# Side-chain changes in a minibinder directed at a Brachyspira leucine-rich repeat protein

Target sequence: MSIAECLRKQPDKHVFLYAENVIFEGNGKKWPNESFMNVKNLTGVYFPADMEAIGDNAFDNCTSLEAIVLGTNFKTMYPSMLAGVKNLKHVVYYGTRLDFTGANNGDAWKGIDQKQMTLYLGNFDGYKEIISGGKKYTTTNWARYTWKKVYYKGQFSIEDIIEVLE

Starting binder sequence: MLILNADGSALRIPLQLSSGLDFYLEVVAVREDGEIVIDVFTRLADGTLAEHDRFTIPDDGDDEIELRVLFRGDRFTFPFRIR

This is the structural model for those sequences.
């Protein structure tokens, strides 16, 4: 019985999936296509550190999915990787690419309003902030998109993000 | 203290990294519906866009801001007065 099948059979339990230690073989380090379709109680995924891409429709109809954590080797945002994901609120990125949107970039965010999503850059130690009236303001623009907020290394706690979703 | 006109004109600030690499910031501010929208473009000397940051702050009569930048290991701080 797959992890996805187990989760589908327990719809009253919201689950944050910790997959950071999963080892992919023979598939180009891509999260399998359609693998978590209809897992309506999945609130987030902490993806493997060496994962390079998410497969087509992997999370289709995951109506509770609010957070993804992308590891250092994440390479390409294919257009269908987030198909059917409507409620995404948090994108955590531990890579160092200045533009981590794939060859058809922009299309992966289709149907998701980036202005309602927060971006967390876990391994960027380049940043800008504005101080005005004693208050600190962070950028809302990164990777050619406008975000609700963008946080840099040292400006967020991954544990705080996950705790709200468990 | 630099003057930043909130009329969409670009303020260009030439800079150099400790490595010797030349770059510049272009800072653009626009007042809009009780807010000030500030775009900061970080460009290499050849014009290549390295970073683009956008800030929205309240337009509440406080006309002094401080922009803090960390870029490729070097830190810069710019006090502005917004007009």
């Amino acid at each position: 019985m797959s992890i996805a099948e187990c989760l589908r059979k327990q719809p009253d339990k919201h689950v944050f999936l910790y997959a950071e230690n999963v080892i992919f073989e023979g598939n180009g380090k891509k999260w399998p296509n359609e693998s978590f379709m209809n897992v309506k109680n999945l609130t987030g995924v902490y993806f493997p550190a060496d994962m390079e891409a998410i497969g087509d429709n992997a999370f289709d109809n995951c109506t509770s999915l609010e957070a993804i954590v992308l590891g250092t080797n994440f390479k390409t945002m294919y257009p269908s990787m987030l198909a059917g994901v409507k409620n995404l609120k948090h994108v955590v990125y531990y890579g160092t690419r200045l533009d981590f949107t794939g060859a058809n970039n922009g299309d992966a965010w289709k149907g998701i309003d980036q202005k309602q999503m927060t971006l967390y850059l876990g391994n960027f130690d380049g940043y800008k902030e504005i101080i005005s009236g004693g208050k600190k303001y962070t950028t809302t623009n990164w990777a050619r998109y406008t975000w609700k907020k963008v946080y840099y290394k040292g400006q967020f706690s991954i544990e705080d993000i996950i705790e709200v979703l468990e | 203290m630099l003057i930043l006109n909130a009329d969409g004109s670009a303020l260009r600030i030439p800079l150099q990294l400790s490595s010797g690499l030349d770059f510049y910031l272009e800072v653009v501010a626009v007042r809009e519906d009780g807010e000030i929208v500030i775009d900061v473009f970080t460009r290499l000397a050849d014009g290549t866009l390295a970073e683009h940051d956008r800030f929205t702050i309240p337009d509440d009569g406080d006309d002094e801001i401080e922009l803090r930048v960390l870029f490729r290991g070097d830190r810069f701080t710019f006090p502005f007065r917004i007009r």

The target was a leucine-rich repeat protein from Brachyspira, possibly a single domain of it. The site comprised strand segments at Lys128–Ser132, Tyr137 and Thr140–Trp142, with neighboring loops. All structures and changes in binding described here were computed, and none was measured. The 83-residue starting binder had no reliably modelled position on the target. Each candidate was made from, and compared with, the best design up to that point, called the working design.

## Lys64 and Leu66

Lysine in place of Glu64, with leucine in place of Glu66, gave parity in predicted affinity. Removing these negative charges from binder strand 6 left the binding mode unresolved, and the starting binder remained the working design.

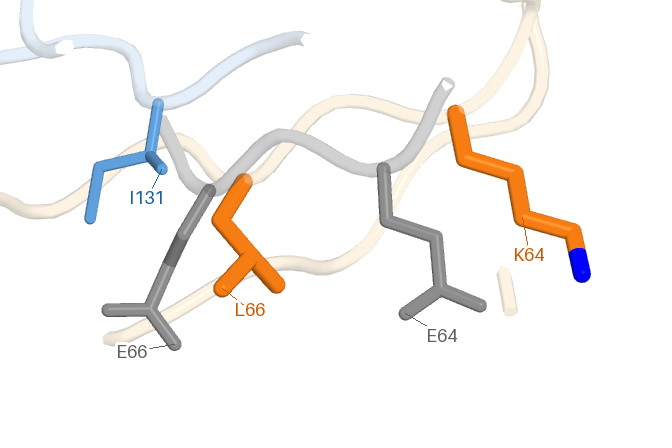
Lysine in place of Glu64 and leucine in place of Glu66 near target Ile131, with old side chains gray, new ones orange and target residues blue. Each close-up shows one of several predicted models, with close polar atoms joined by dashes; some don't hold up in repeat predictions, and the text doesn't count them.

## Ala38, Ile56 and Tyr70

Alanine in place of Ile38, isoleucine in place of Thr56 and tyrosine in place of Leu70 were evaluated together, and the prediction was neutral. These changes, in strands 4, 5 and 6, yielded no dependable interface and were not kept.

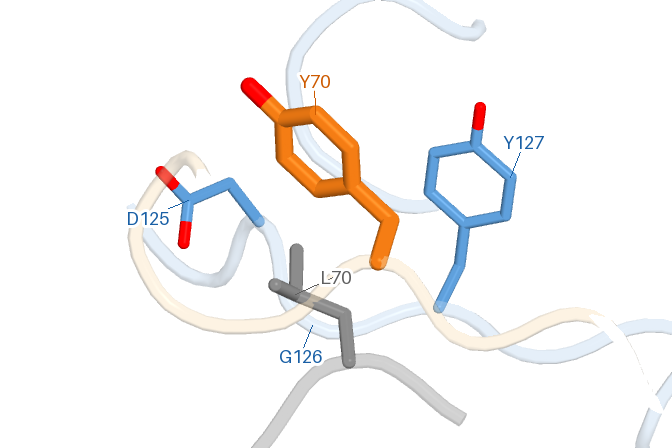
Tyrosine in place of Leu70, with target Asp125, Gly126 and Tyr127.

## Gly38 and Tyr51

As a result of glycine in place of Ile38 and tyrosine in place of Glu51, predicted affinity decreased, and the candidate was dropped. Neither design docked reliably, so contacts could not explain the loss. Glycine generally destabilizes strands and may have weakened strand 4.

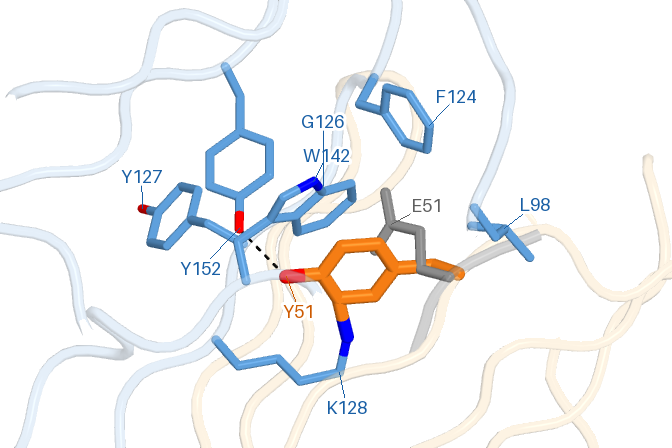
Tyrosine in place of Glu51 near target Phe124, Lys128 and Trp142, with the old binder laid onto the new pose.

## Gln55 and Ile70

Given glutamine in place of Phe55 and isoleucine in place of Leu70, the binder was expected to bind about as before. Exchanging an aromatic ring in strand 5 for a polar amide did not settle its placement, and neither change was retained.

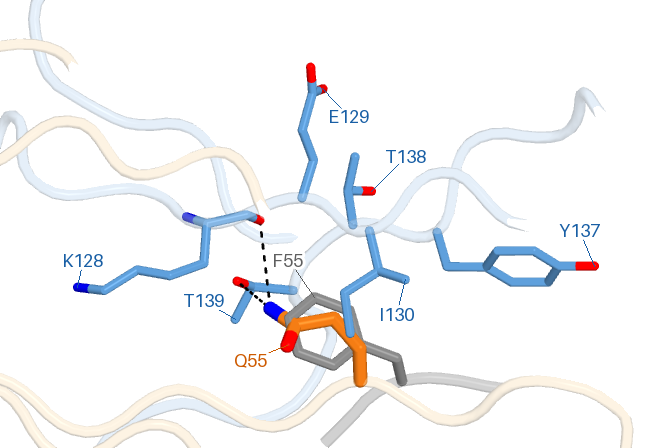
Glutamine in place of Phe55, with target Lys128–Ile130 and Tyr137–Thr139.

## Leu58 and Val70

Leucine in place of Pro58, with valine in place of Leu70, placed the candidate level with the working design in predicted binding. Both residues usually suit strands, but docking stayed uncertain and the pair was set aside.

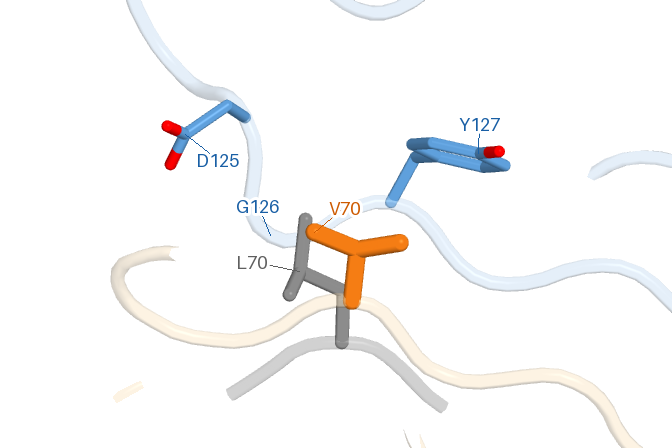
Valine in place of Leu70, with target Asp125, Gly126 and Tyr127.

## Asn53 and Met66

The variant with asparagine in place of Asp53 and methionine in place of Glu66 was predicted to be about as good a binder as the working design. Neutralizing these acids in strands 5 and 6 revealed no trustworthy contacts, and it was not adopted.

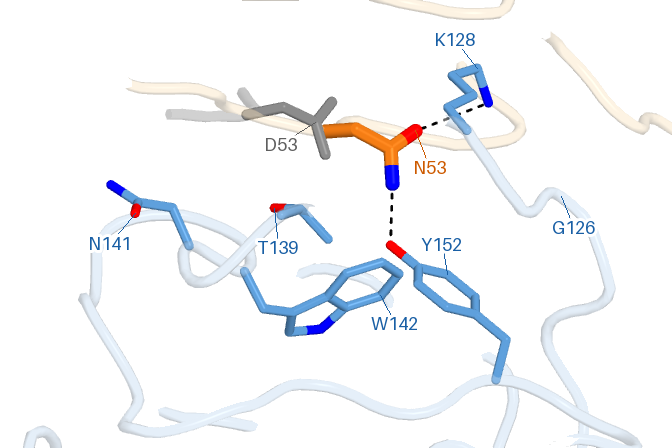
Asparagine in place of Asp53, with target Lys128, Thr139 and Tyr152 among its neighbors.

## Val57 and Thr66

Valine in place of Ile57 and threonine in place of Glu66 returned essentially the same computed affinity. Although β-branched side chains favor strands, no definite complex emerged, and the working design stood.

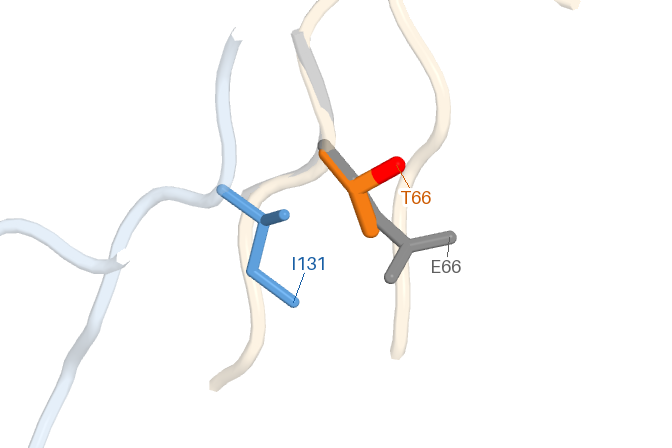
Threonine in place of Glu66, with target Ile131.

## Ser56, Arg66 and Ala70

Serine in place of Thr56, arginine in place of Glu66 and alanine in place of Leu70 were assessed as a set, and the predicted effect was neutral. An interface could nevertheless be described. Binder Arg66 lay against target Ile131 and formed a backbone hydrogen bond with it. Ala70 rested on target Gly126 and paired with the Tyr127 backbone, while Ser56 grazed Tyr137. This suggested that strand 6 could run alongside a target strand, but the changes were not carried forward.

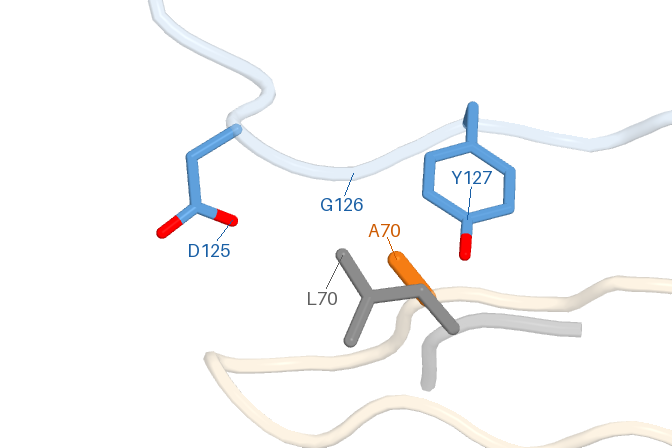
Alanine in place of Leu70, with target Asp125, Gly126 and Tyr127.

## Ile55 and Ile66

With isoleucine in place of both Phe55 and Glu66, predicted affinity increased, and the candidate became the working design. Where the starting binder had no settled contacts, Ile55 packed against target Lys128, Glu129, Ile130, Tyr137 and Thr138. Ile66 paired with the backbone of target Ile131.

A compact, branched hydrocarbon plausibly fitted among Ile130, Tyr137 and the aliphatic stem of Lys128 better than a bulky phenylalanine or the polar glutamine tried earlier. Ile66 may have supported the strand geometry, although similarly branched threonine had brought no gain there. Neither change was tested alone.

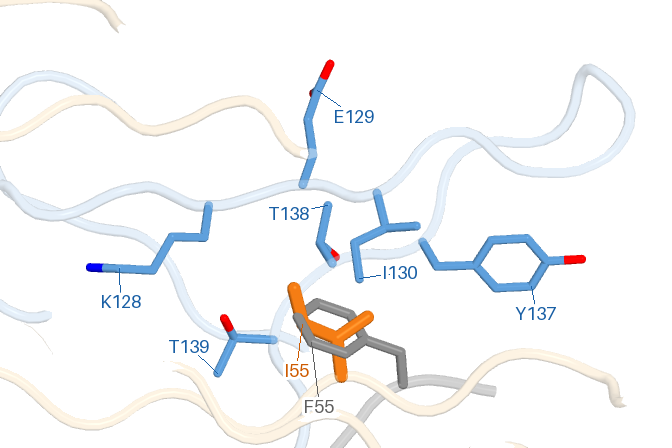
Isoleucine in place of Phe55, with target Lys128–Ile130 and Tyr137–Thr139.

## Arg65 and Asn68

Given arginine in place of Ile65 and asparagine in place of Arg68, the binder was expected to bind far worse. Ile65 had packed on target Ile130 and Ser132. Arg68 had lain against target Glu129 and Ile131, forming a salt bridge and a backbone hydrogen bond with Glu129. The candidate could no longer be placed reliably and was rejected. A charge beside hydrophobic Ile130 was one possible cause, and asparagine's poor strand propensity another.

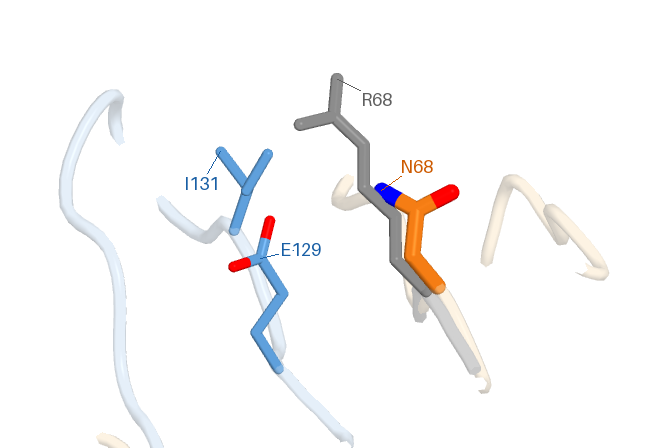
Asparagine in place of Arg68 near target Glu129 and Ile131, with the variant laid onto the earlier pose.

## His68 and His70

Histidine in place of both Arg68 and Leu70 put predicted binding above that of the working design, and both changes were kept. His68 gave up the salt bridge to target Glu129 but preserved the backbone pairing and the packing on Glu129 and Ile131. His70, like leucine, paired with and packed on target Tyr127. Elsewhere, binder Leu67 gained contact with target Ile130, and binder Thr42 lost a hydrogen bond to Lys128.

The salt bridge thus appeared dispensable, which argued against its loss alone explaining the preceding result. The new Leu67 packing may have contributed to the gain.

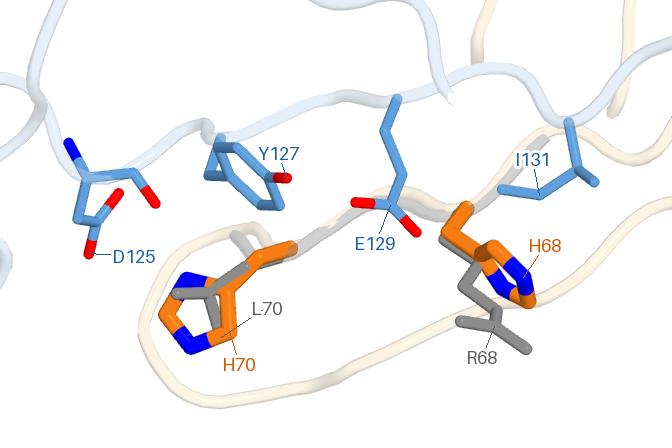
Histidine in place of Arg68 and Leu70, with target Asp125, Tyr127, Glu129 and Ile131.

## Tyr53, Ile67 and Asn73

The variant with tyrosine in place of Asp53, isoleucine in place of Leu67 and asparagine in place of Gly73 was predicted to be a much weaker binder, and was discarded. Asp53 had formed a salt bridge with target Lys128 and hydrogen bonds with Thr139 and Tyr152. Leu67 had packed on target Ile130, whereas Gly73, in a loop, had only brushed Asp125. No dependable docking remained. A large, uncharged ring probably could not reproduce the aspartate's polar network, though the other changes may have contributed.

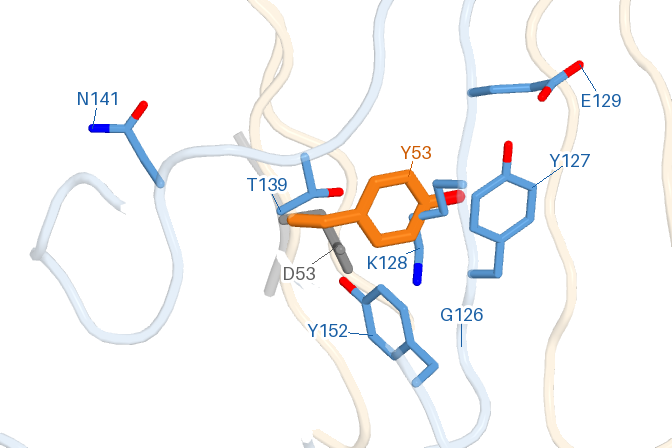
Tyrosine in place of Asp53 near target Lys128, Thr139 and Tyr152, with the variant laid onto the earlier pose.

## Gln50, Trp51 and Thr58

Glutamine in place of Ala50, tryptophan in place of Glu51 and threonine in place of Pro58 gave a large loss in predicted affinity and were not retained. Glu51 had packed on target Phe124 and Gly126, hydrogen-bonded to the Gly126 backbone and formed a salt bridge with Lys128, despite lying near negatively charged Asp125. Pro58 had rested on target Tyr137, and Ala50 had lightly touched Leu98 and Phe124. The binding mode became uncertain. Losing the acid at 51 was a plausible cause, consistent with the earlier tyrosine candidate, but was not isolated.

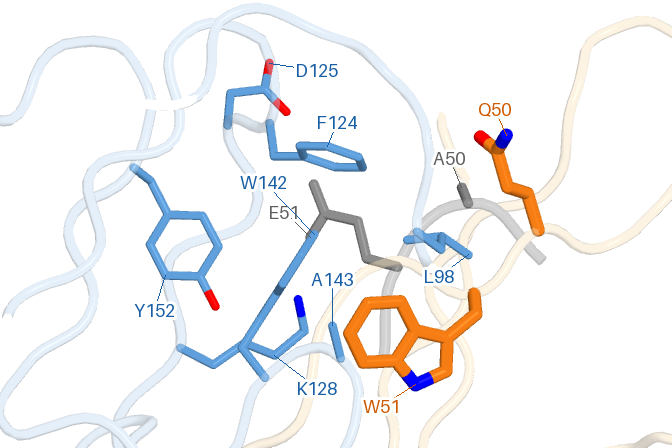
Tryptophan in place of Glu51 and glutamine in place of Ala50 near target Leu98, Phe124 and Lys128, with the variant laid onto the earlier pose.

## Asn51 and Asn53

Asparagine in place of both Glu51 and Asp53 was evaluated, and the prediction was strongly unfavorable. The binder stayed docked, but both salt bridges to target Lys128 disappeared. Asn51 kept only its hydrogen bond to the Gly126 backbone. Asn53 packed on Lys128 and hydrogen-bonded to it and Tyr152, but lost Thr139. Binder Arg54 exchanged backbone pairing with target Asn141 for a backbone hydrogen bond to Thr139. New contacts from binder Thr42 to Lys128 and Ile55 to Thr139 did not compensate, and the candidate was dropped.

Neutral amides apparently could not substitute for negative charge around Lys128. Asn53 had been tolerated earlier, perhaps because that design had no settled interface to lose.

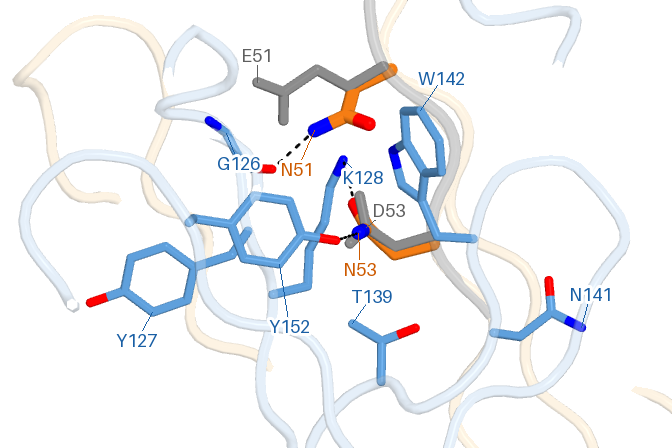
Asparagine in place of Glu51 and Asp53, with target residues including Gly126, Lys128, Thr139 and Tyr152.

## Gln54 and Tyr71

As a result of glutamine in place of Arg54 and tyrosine in place of Phe71, predicted affinity rose, and this candidate became the working design. Gln54 retained the packing and backbone pairing with target Asn141 and added a backbone hydrogen bond to Thr140. Tyr71, like phenylalanine, only skimmed target Asp125. Strand 5 may have aligned more closely with the target, though the changes were not separated.

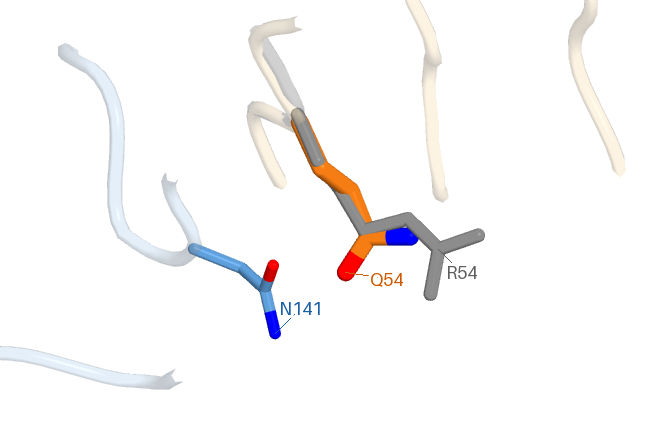
Glutamine in place of Arg54, with target Asn141.

## Thr17, Leu40 and Met71

Given threonine in place of Leu17, leucine in place of Val40 and methionine in place of Tyr71, the binder was expected to bind better, and all three were kept. Position 17, in strand 2, made no persistent target contact, and position 71 remained marginal at Asp125. Leu40, in strand 4, packed on target Lys128 as valine had. Binder Glu51 gained packing on target Trp142, and His70 gained a hydrogen bond to the Tyr127 backbone. The longer leucine may have covered the lysine stem better, but contacts did not single out a cause.

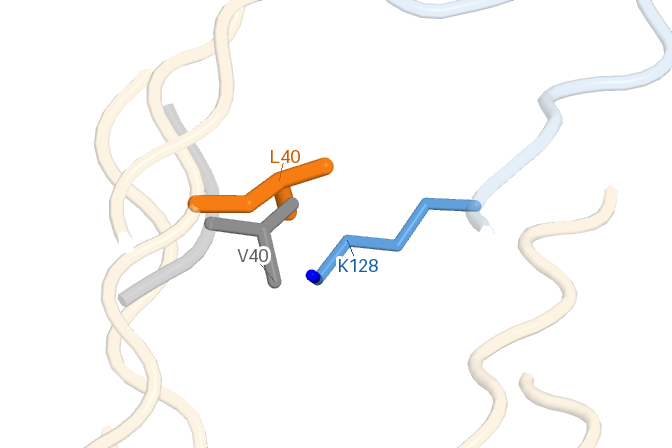
Leucine in place of Val40, with target Lys128.

## The resulting design

Best design overall: MLILNADGSALRIPLQTSSGLDFYLEVVAVREDGEIVIDLFTRLADGTLAEHDQITIPDDGDDEIILHVHMRGDRFTFPFRIR

This design carried Thr17, Leu40, Gln54, Ile55, Ile66, His68, His70 and Met71. Its predicted binding far exceeded that of the starting binder, and its interface was modelled with confidence.

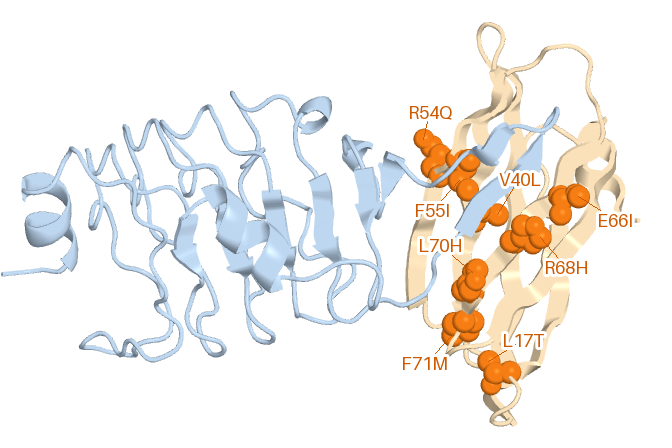
The whole final complex, with the target pale blue, the binder pale orange and side chains that differ from the start as orange spheres.

## What the predictions favored

The predictions favored backbone pairing along two target segments. Binder positions 66, 68 and 70 paired with target Ile131, Glu129 and Tyr127, while 52 and 54 paired with Ala143 and Asn141. Isoleucine at 66, histidines at 68 and 70 and glutamine at 54 suited this arrangement, which needed no salt bridge to Glu129.

Aliphatic side chains were favored between these segments. Binder Ile38, Ile55, Ile57, Ile65 and Leu67 surrounded target Ile130, and Ile55, Ile57 and Pro58 met Tyr137. Binder Leu40 and Val69 packed on target Lys128.

Acids were preferred at binder positions 51 and 53. In the final model, Asp53 engaged target Lys128, Thr139 and Tyr152, while Glu51 packed on Phe124 and Trp142 and hydrogen-bonded to the latter. The predictions argued against aromatic residues at either position, neutralizing both together, and combining arginine at 65 with asparagine at 68. Because changes were always made in groups, these preferences remained inferences.